The target is ribosome-binding factor A from Bacteroidota, possibly a single domain of it.

Target sequence: METRRQQKMQVLIKEEMSKFLQREGSNYYGTQFVTVTDVRITPDMHLCRIYVSVFNVATPQQTVDRLNAHIKDIRKRFGNIMRGDLRIIPELEFILDDTLDNVFKLEQLLNDLK

Starting minibinder sequence: QESSFRYDLRMFKKFLLESKDEEEASELVLFFLRFVAKELIEAAKNPEKNKELIKYLIRLFKALKKYLKNKDEESADEIIRIVKEFLQ

Folding the sequences together gives this model.
Amino acid sequence: METRRQQKMQVLIKEEMSKFLQREGSNYYGTQFVTVTDVRITPDMHLCRIYVSVFNVATPQQTVDRLNAHIKDIRKRFGNIMRGDLRIIPELEFILDDTLDNVFKLEQLLNDLK
Amino acid sequence: QESSFRYDLRMFKKFLLESKDEEEASELVLFFLRFVAKELIEAAKNPEKNKELIKYLIRLFKALKKYLKNKDEESADEIIRIVKEFLQ
Repeated sequence: METRRQQKMQVLIKEEMSKFLQREGSNYYGTQFVTVTDVRITPDMHLCRIYVSVFNVATPQQTVDRLNAHIKDIRKRFGNIMRGDLRIIPELEFILDDTLDNVFKLEQLLNDLK
Repeated sequence: QESSFRYDLRMFKKFLLESKDEEEASELVLFFLRFVAKELIEAAKNPEKNKELIKYLIRLFKALKKYLKNKDEESADEIIRIVKEFLQ
């Protein structure tokens, strides 16, 4: 079970990483529509996994691989943004989110409410 | 000091208006449907806090689904109107 500190940090990082990619993402992957869909931080706060979805590229994993290839630069730049809110900046890892699970769950919930 | 969701809506609108054909528009709408579904499930975790956002997201989710079914200009125009309403 996640602590309140983990939950609050995940919300903050999701918002700030979304903004970071909106401003700087083109430096890594050019012009693409990329959304941050989820953020999960480990209980010890040392690793933060950033889940992203990528629109209309043949190999969306390639976009994620480009982000991870530059992870030290991204962590440095993102860490500068976050230093007022985080005492320790976690290691980062980008992970491709290509699942439809949430769509299925939501469709079932809405259909059950008929 | 703009929320990331407003930016995501603005980018979605841009890509939809610039889509070249029905196939590209459908792929974009499916992509964004996944995102909206996640946002709605997360918002529903705090329903009293997110009541108006949940109503909006349900309306948007349904409009996106309608487009995937009908694939016509009327359904696309409805999505655009819903997005513009939020961005006002």

All structures and effects on binding described here are computer predictions, not measurements.

## Variant 1: F15V and L33A

The binder's F15, in helix 1, lies against the target's F33 and F55, and its L33, in helix 2, meets the target's V103. Do F15V and L33A compromise recognition of the target?

No, predicted recognition is about the same, and the starting sequence remains the working design. V15 keeps the target's F55, while A33 only grazes V103. The binder's L30 now reaches the target's L100, and its R34 trades L100 and V103 for a hydrogen bond to the T99 backbone. These adjustments may offset the lost bulk.

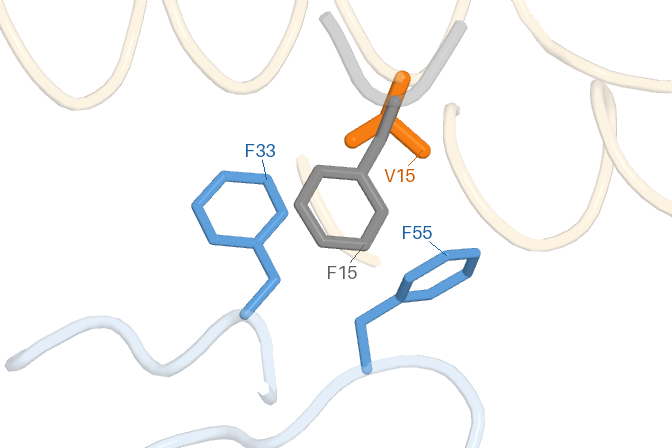
F15V beside the target's F33 and F55, with the old side chain gray, the new one orange and target residues blue. Each close-up shows one of several predicted models, with close polar atoms joined by dashes; the text goes by what most predictions agree on, which may be fewer bonds.

## Variant 2: F15E and K62R

The binder's F15 touches the target's F33 and F55, whereas K62, in helix 3, has no lasting partner. Do F15E and K62R help or harm binding?

They harm predicted binding badly, and the model cannot place the binder reliably. A carboxylate against two phenyl rings is the likelier cause, since shedding its water would be costly, though K62R cannot be cleared.

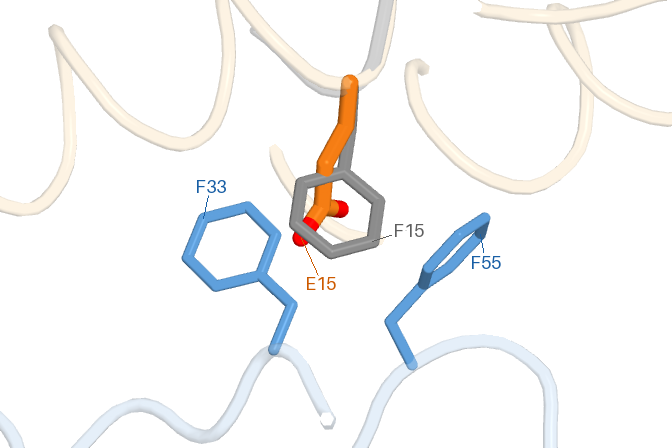
F15E near the target's F33 and F55, with the variant laid onto the earlier design's pose.

## Variant 3: F12W and R34Y

The binder's F12, in helix 1, rests on the target's F33, and its R34, in helix 2, lies along the target's L100 and V103. Does the variant with F12W and R34Y lose affinity?

Yes, predicted affinity falls sharply, and no dependable complex emerges. Tryptophan may crowd the target's F33, or tyrosine may lack arginine's flexibility and charge. The pair cannot tell us which.

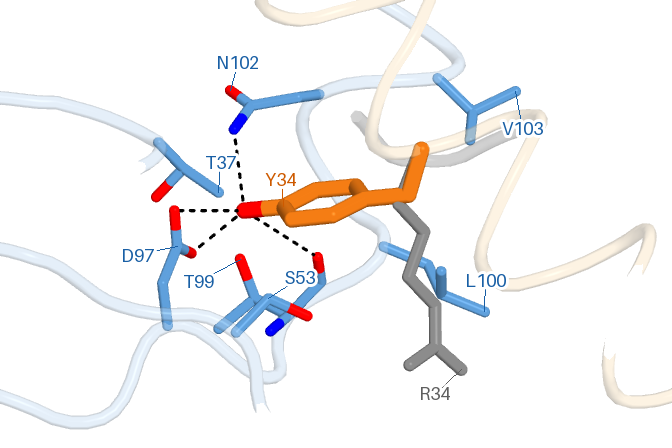
R34Y among the target's T37, S53, D97, T99, L100, N102 and V103.

## Variant 4: F31H

The binder's F31, in helix 2, sits on the target's strand residues F33, T35, S53, V54 and F55. Suppose it becomes histidine: is binding predicted to drop?

No, it is predicted to rise greatly, and F31H enters the working design. H31 keeps those neighbors and adds hydrogen bonds to the target's S53 and F33 backbone. The binder's R34 leaves L100 and V103 to bond with S53 and touch D97, while its L30 meets L100. Histidine probably suits this partly polar surface because it offers a flat ring with hydrogen-bonding nitrogens.

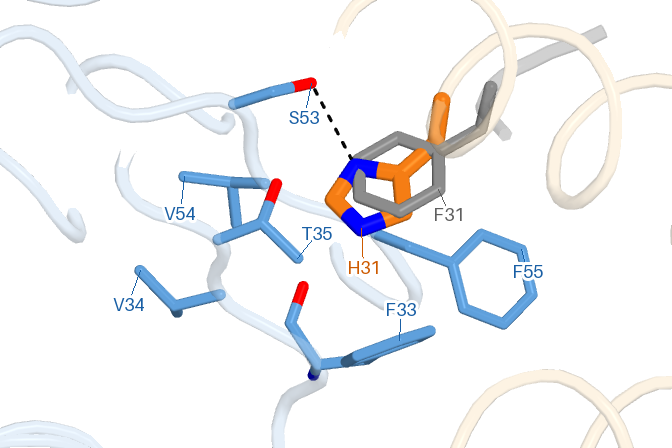
F31H against the target's F33, V34, T35, S53, V54 and F55.

## Variant 5: F35I

The binder's F35, in helix 2, covers the target's T35. Does F35I compromise recognition?

Yes, predicted recognition suffers severely. I35 still touches the target's T35 and adds F33, and the binder's D8 reaches both. However, the binder's H31 loses T35, and its S4 loses backbone hydrogen bonds to the target's E15 and Q22. Replacing a flat ring with a branched side chain seems to shift helix 1, so added contacts need not mean a better fit.

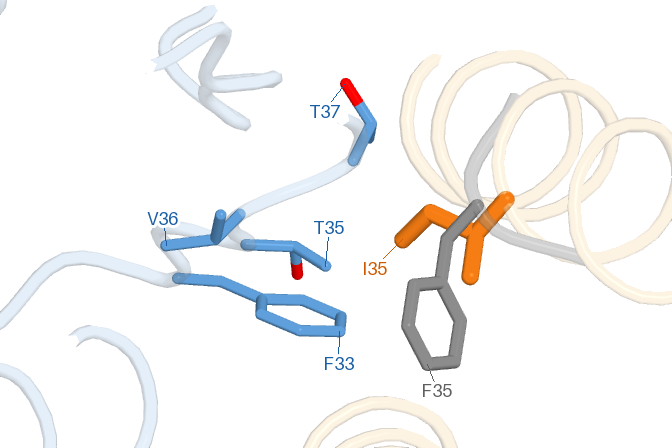
F35I beside the target's F33, T35, V36 and T37.

## Variant 6: R34K

The binder's R34 now hydrogen-bonds to the target's S53 and T99 backbone and lies against D97 and D98. Does R34K help or harm binding?

It does great harm in the prediction, leaving the binder's placement uncertain. Lysine keeps the positive charge, so charge alone appears insufficient. Arginine's broad guanidinium group can probably bridge the target's strand and acidic loop in a way a single amine cannot.

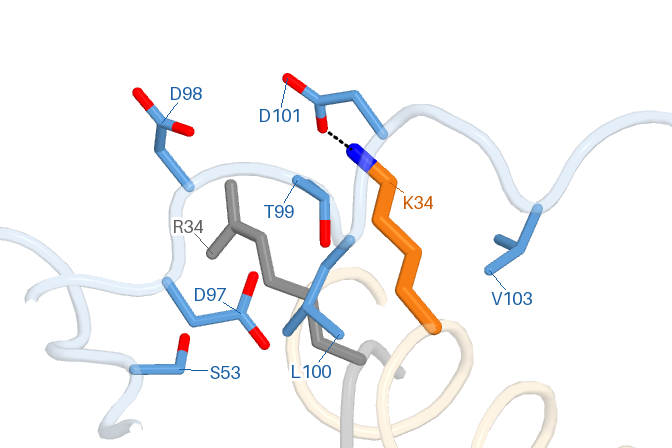
R34K near the target's S53, D97, D98, T99, L100, D101 and V103.

## Variant 7: H31R and R34F

The binder's H31 and R34 both bond to the target's S53, and also to the backbone at F33 and T99, respectively. Does the variant with H31R and R34F lose affinity?

Yes, the predicted loss is large, with no reliable binding arrangement. Phenylalanine cannot supply R34's hydrogen bonds, and arginine may be too long for H31's site. Either could account for the result.

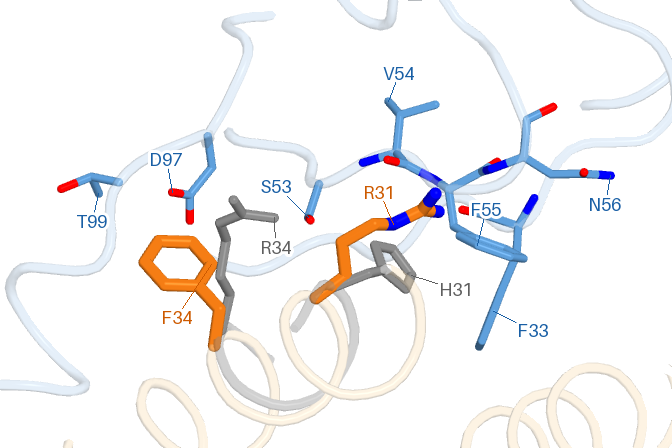
H31R and R34F near the target's F33, S53, F55, D97 and T99, with the variant laid onto the earlier design's pose.

## Variant 8: E39M and F61L

The binder's E39, in helix 2, forms a salt bridge with the target's K14. Its F61, in helix 3, lies against the target's helical V103, L106, E107 and L110. With E39M and F61L introduced, is binding predicted to drop?

Yes, steeply, and the model settles on no clear complex. Methionine cannot form the salt bridge, and leucine offers less surface to the target's helix. Their separate costs are unknown.

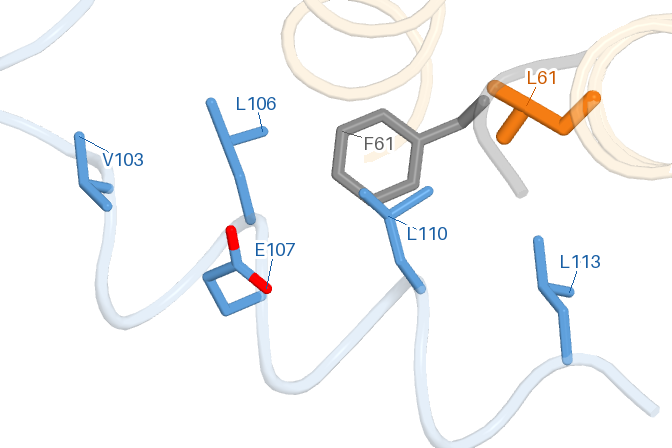
F61L facing the target's V103, L106, E107, L110 and L113.

## Variant 9: S3R and E27W

The binder's S3, in the opening loop, brushes the target's E15, and its E27, in helix 2, touches the target's F55. Do S3R and E27W compromise recognition?

Yes, predicted recognition is much poorer, and the docking becomes unreliable. Arginine near a glutamate and tryptophan near a phenylalanine both look chemically reasonable, so the earlier contacts do not explain this.

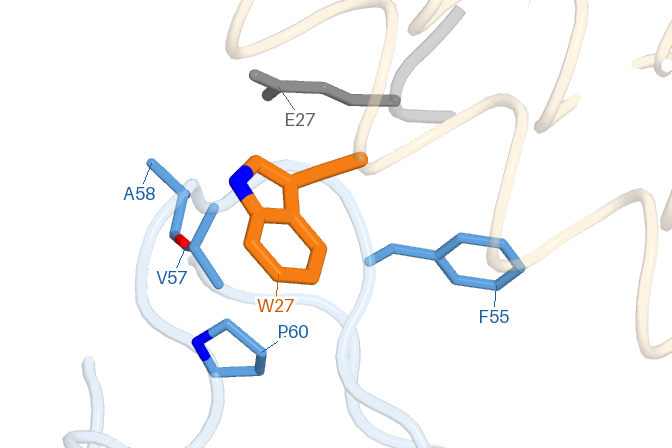
E27W near the target's F55, V57, A58 and P60.

## Variant 10: H31L and R34M

The binder's H31 bonds to the target's S53 and F33 backbone, and its R34 links S53 to the loop around T99. Do H31L and R34M help or harm binding?

They are predicted to harm it greatly, and no trustworthy placement is found. Both replacements are hydrophobic, so the likely cost is the hydrogen-bond network around the target's S53, though neither change is isolated here.

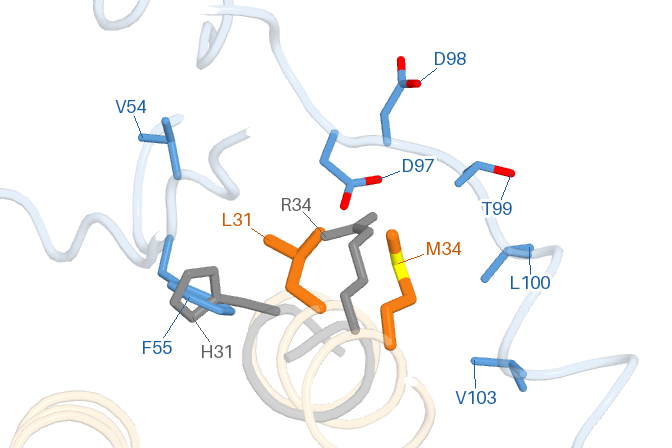
R34M and H31L near the target's V54, F55, D97, D98, T99, L100 and V103.

## Variant 11: L30F and E39D

In helix 2, the binder's L30 touches the target's L100, and its E39 pairs with the target's K14. Does the variant with L30F and E39D lose affinity?

Yes, despite the conservative chemistry, predicted affinity drops far and the complex is poorly defined. Phenylalanine may be too bulky beside the target's L100, or aspartate too short to reach K14.

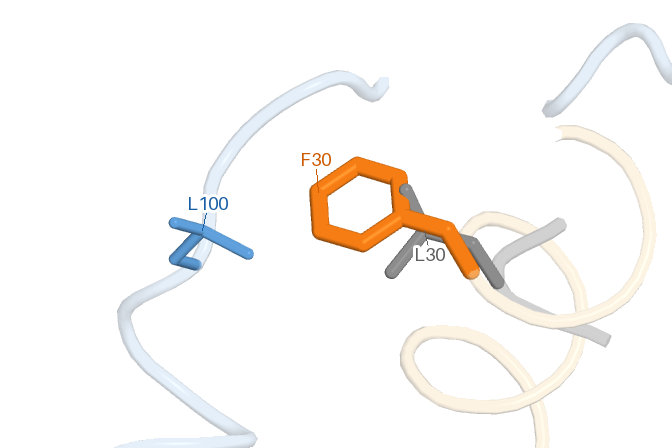
L30F beside the target's L100.

## Variant 12: F12L and K65V

The binder's F12 meets the target's F33, and its K65, in helix 3, forms a salt bridge with the target's E107. If F12L and K65V are introduced, is binding predicted to drop?

Yes, by a wide margin, and the binder's position is left in doubt. One change removes an aromatic partner for the target's F33 and the other removes a charge pair, so both are plausible causes.

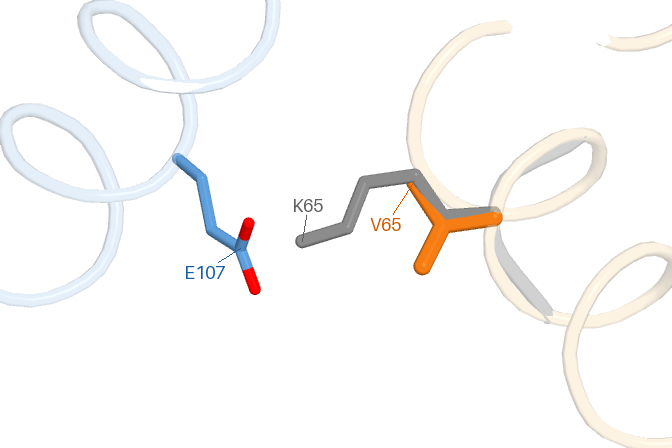
K65V near the target's E107, with the variant laid onto the earlier design's pose.

## Variant 13: F15L and A37Y

The binder's F15 contacts the target's F33 and F55, and its small A37, in helix 2, sits against the target's N102 and V103. Do F15L and A37Y compromise recognition?

Yes, heavily, according to the prediction. L15 keeps both partners, but Y37 exchanges the target's V103 for L106. The binder's K38 loses its close contact with the target's D38, and its I41 loses N102. Since valine at position 15 was tolerated in an earlier pair, the likelier cause is tyrosine wedging helix 2 away from the target.

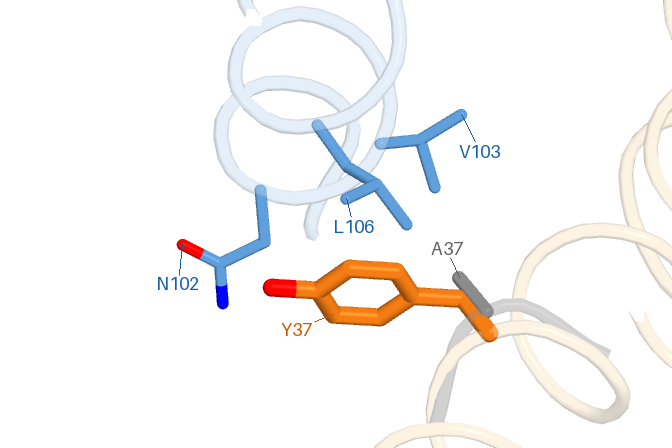
A37Y beside the target's N102, V103 and L106.

## Variant 14: Y7F

The binder's Y7, in helix 1, leans on the target's Q22. Does Y7F help or harm binding?

It harms predicted binding, clearly though not drastically. F7 still touches the target's Q22, so the contacts offer no explanation. The hydroxyl may simply suit these polar surroundings.

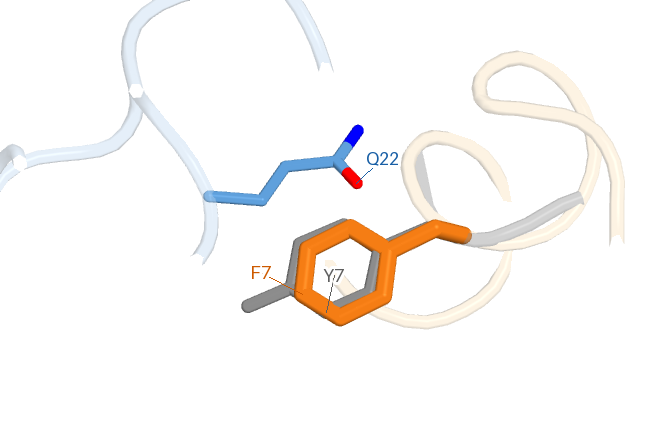
Y7F next to the target's Q22.

## Variant 15: H31L

The binder's H31 lies on the target's strands and bonds to S53 and the F33 backbone. Does a variant with H31L alone lose affinity?

Yes, a great deal of predicted affinity is lost, and the model finds no convincing fit. Leucine has neither the ring nor the hydrogen-bonding groups. Phenylalanine, with only the ring, was also far behind histidine, which suggests that this site rewards having both.

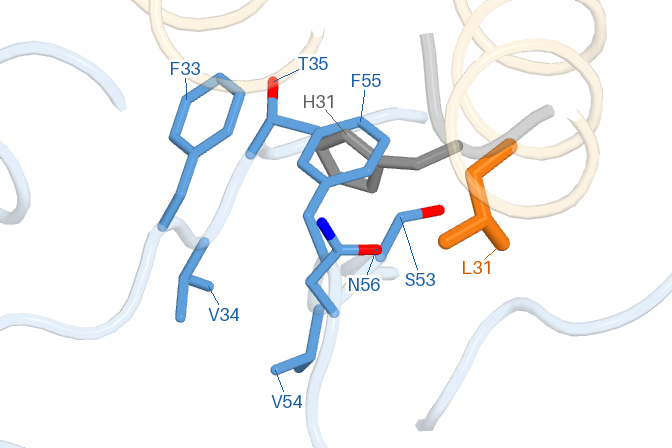
H31L among the target's F33, V34, T35, S53, V54, F55 and N56.

## Variant 16: E2Q and R34K

The binder's E2, in the opening loop, only skims the target's K19, while its R34 bonds to the target's S53 and T99 backbone. Assuming E2Q and R34K are introduced, is binding predicted to drop?

Yes, sharply, with no reliable placement. R34K did the same alone, so it is enough to explain the result, and E2Q evidently does not make up for it.

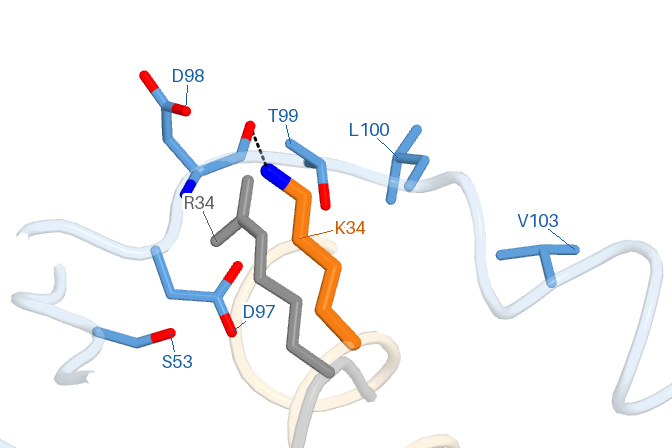
R34K near the target's S53, D97, D98, T99, L100 and V103.

## Variant 17: D8N and M11T

In helix 1, the binder's D8 hydrogen-bonds to the target's Q22, and its M11 touches the target's F33. Do D8N and M11T compromise recognition?

No, predicted recognition improves, and both changes join the working design. T11 keeps the target's F33, and N8 lightly touches F33 and T35, while the bonds to Q22 from position 8 and the binder's S4 backbone disappear. The contacts do not explain the gain. A neutral or smaller residue may sit more comfortably beside the target's F33, but neither change can take the credit alone.

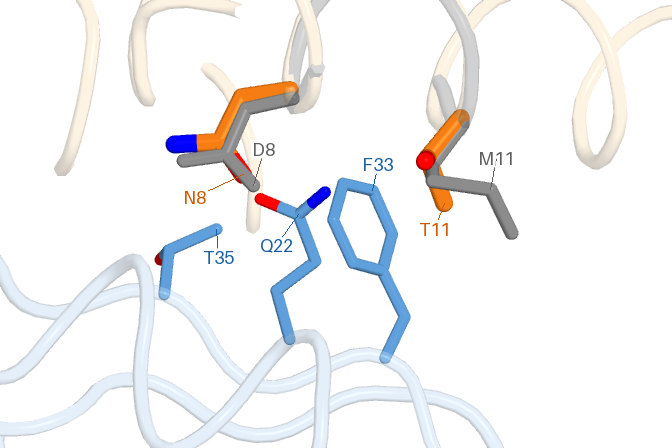
D8N and M11T near the target's Q22, F33 and T35.

## Variant 18: K38S and I41L

In helix 2, the binder's K38 forms a salt bridge with the target's D38, and its I41 touches the target's N102 and L106. Do K38S and I41L help or harm binding?

They help predicted binding, and both are carried into the working design. S38 gives up the salt bridge but lies against the target's T37, hydrogen-bonding to its backbone and to K14. L41 keeps the target's N102 and L106 and adds K105. The binder's N8 and S4 backbone also bond to the target's Q22. Together, the changes may let helix 2 seat more closely.

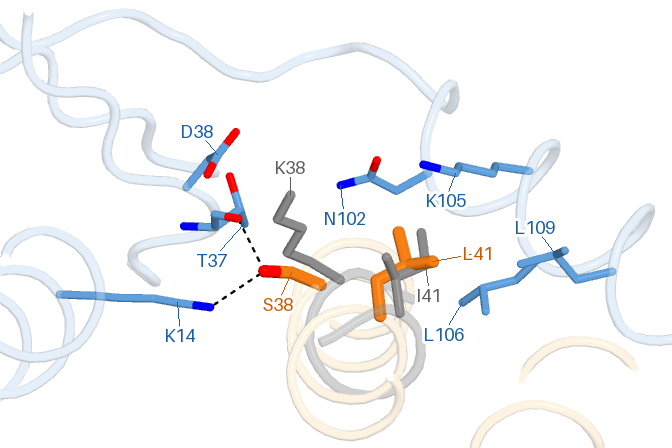
K38S and I41L among the target's K14, T37, D38, N102, K105, L106 and L109.

## Variant 19: E2H and F12L

The binder's E2 makes glancing contact with the target's K19, and its F12 rests against the target's F33. Does the variant with E2H and F12L lose affinity?

Yes, predicted affinity is much lower. H2 grazes the target's E15, and L12 has no persistent partner. The binder's S3, H31 and K45 gain polar links to the target's E15, T35 and E2, respectively, but its S4 and N8 lose their bonds to Q22, and its F15 loses N56. Losing the ring at position 12 may unsettle helix 1, although E2H could contribute.

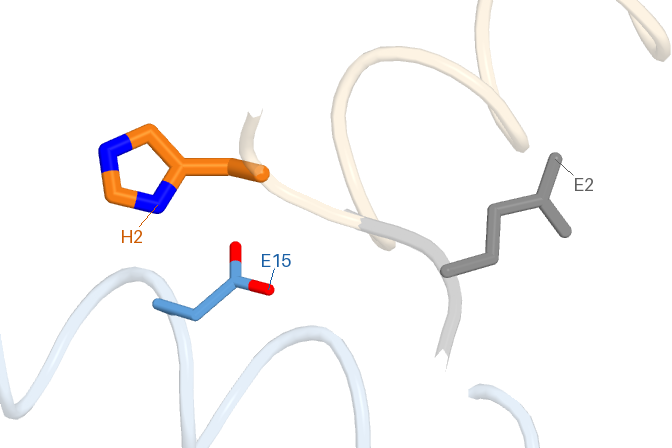
E2H near the target's E15, with the old binder laid onto the new pose.

## What this target wants

The best design overall is variant 18, which carries D8N, M11T, F31H, K38S and I41L. It is predicted to bind far better than the starting design, with a confidently modelled interface.

Final sequence: QESSFRYNLRTFKKFLLESKDEEEASELVLHFLRFVASELLEAAKNPEKNKELIKYLIRLFKALKKYLKNKDEESADEIIRIVKEFLQ

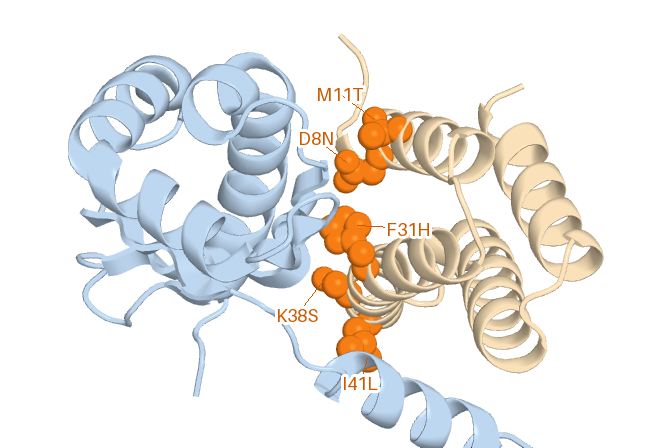
The final complex, with the target pale blue, the binder pale orange and side chains that differ from the start as orange spheres.

The predictions favor a polar center within hydrophobic surroundings. At binder position 31, histidine lies on the target's strands and bonds to S53 and the F33 backbone. At position 34, arginine links the target's S53 to its D97–T99 loop. Single changes support these choices, along with phenylalanine at 35 over the target's T35 and tyrosine at 7 beside Q22.

The remaining preferences are less certain, resting on paired changes or modelled contacts. The binder's F12, F15, L28 and F32 surround the target's F33, with position 15 apparently accepting a smaller hydrophobic residue, and N8 with T11 is favored nearby. The binder's A37, L40, L41, I58 and F61 meet the target's helix from N102 to L110. A small hydrogen-bonding S38 suits the target's T37 and K14, while the binder's E39 and K65 pair with the target's K14 and E107.

The predictions argue against leucine at binder position 31, lysine at 34 and isoleucine at 35. More tentatively, they disfavor a negative charge at 15, a bulky ring at 37, replacing F12 and disturbing either salt bridge.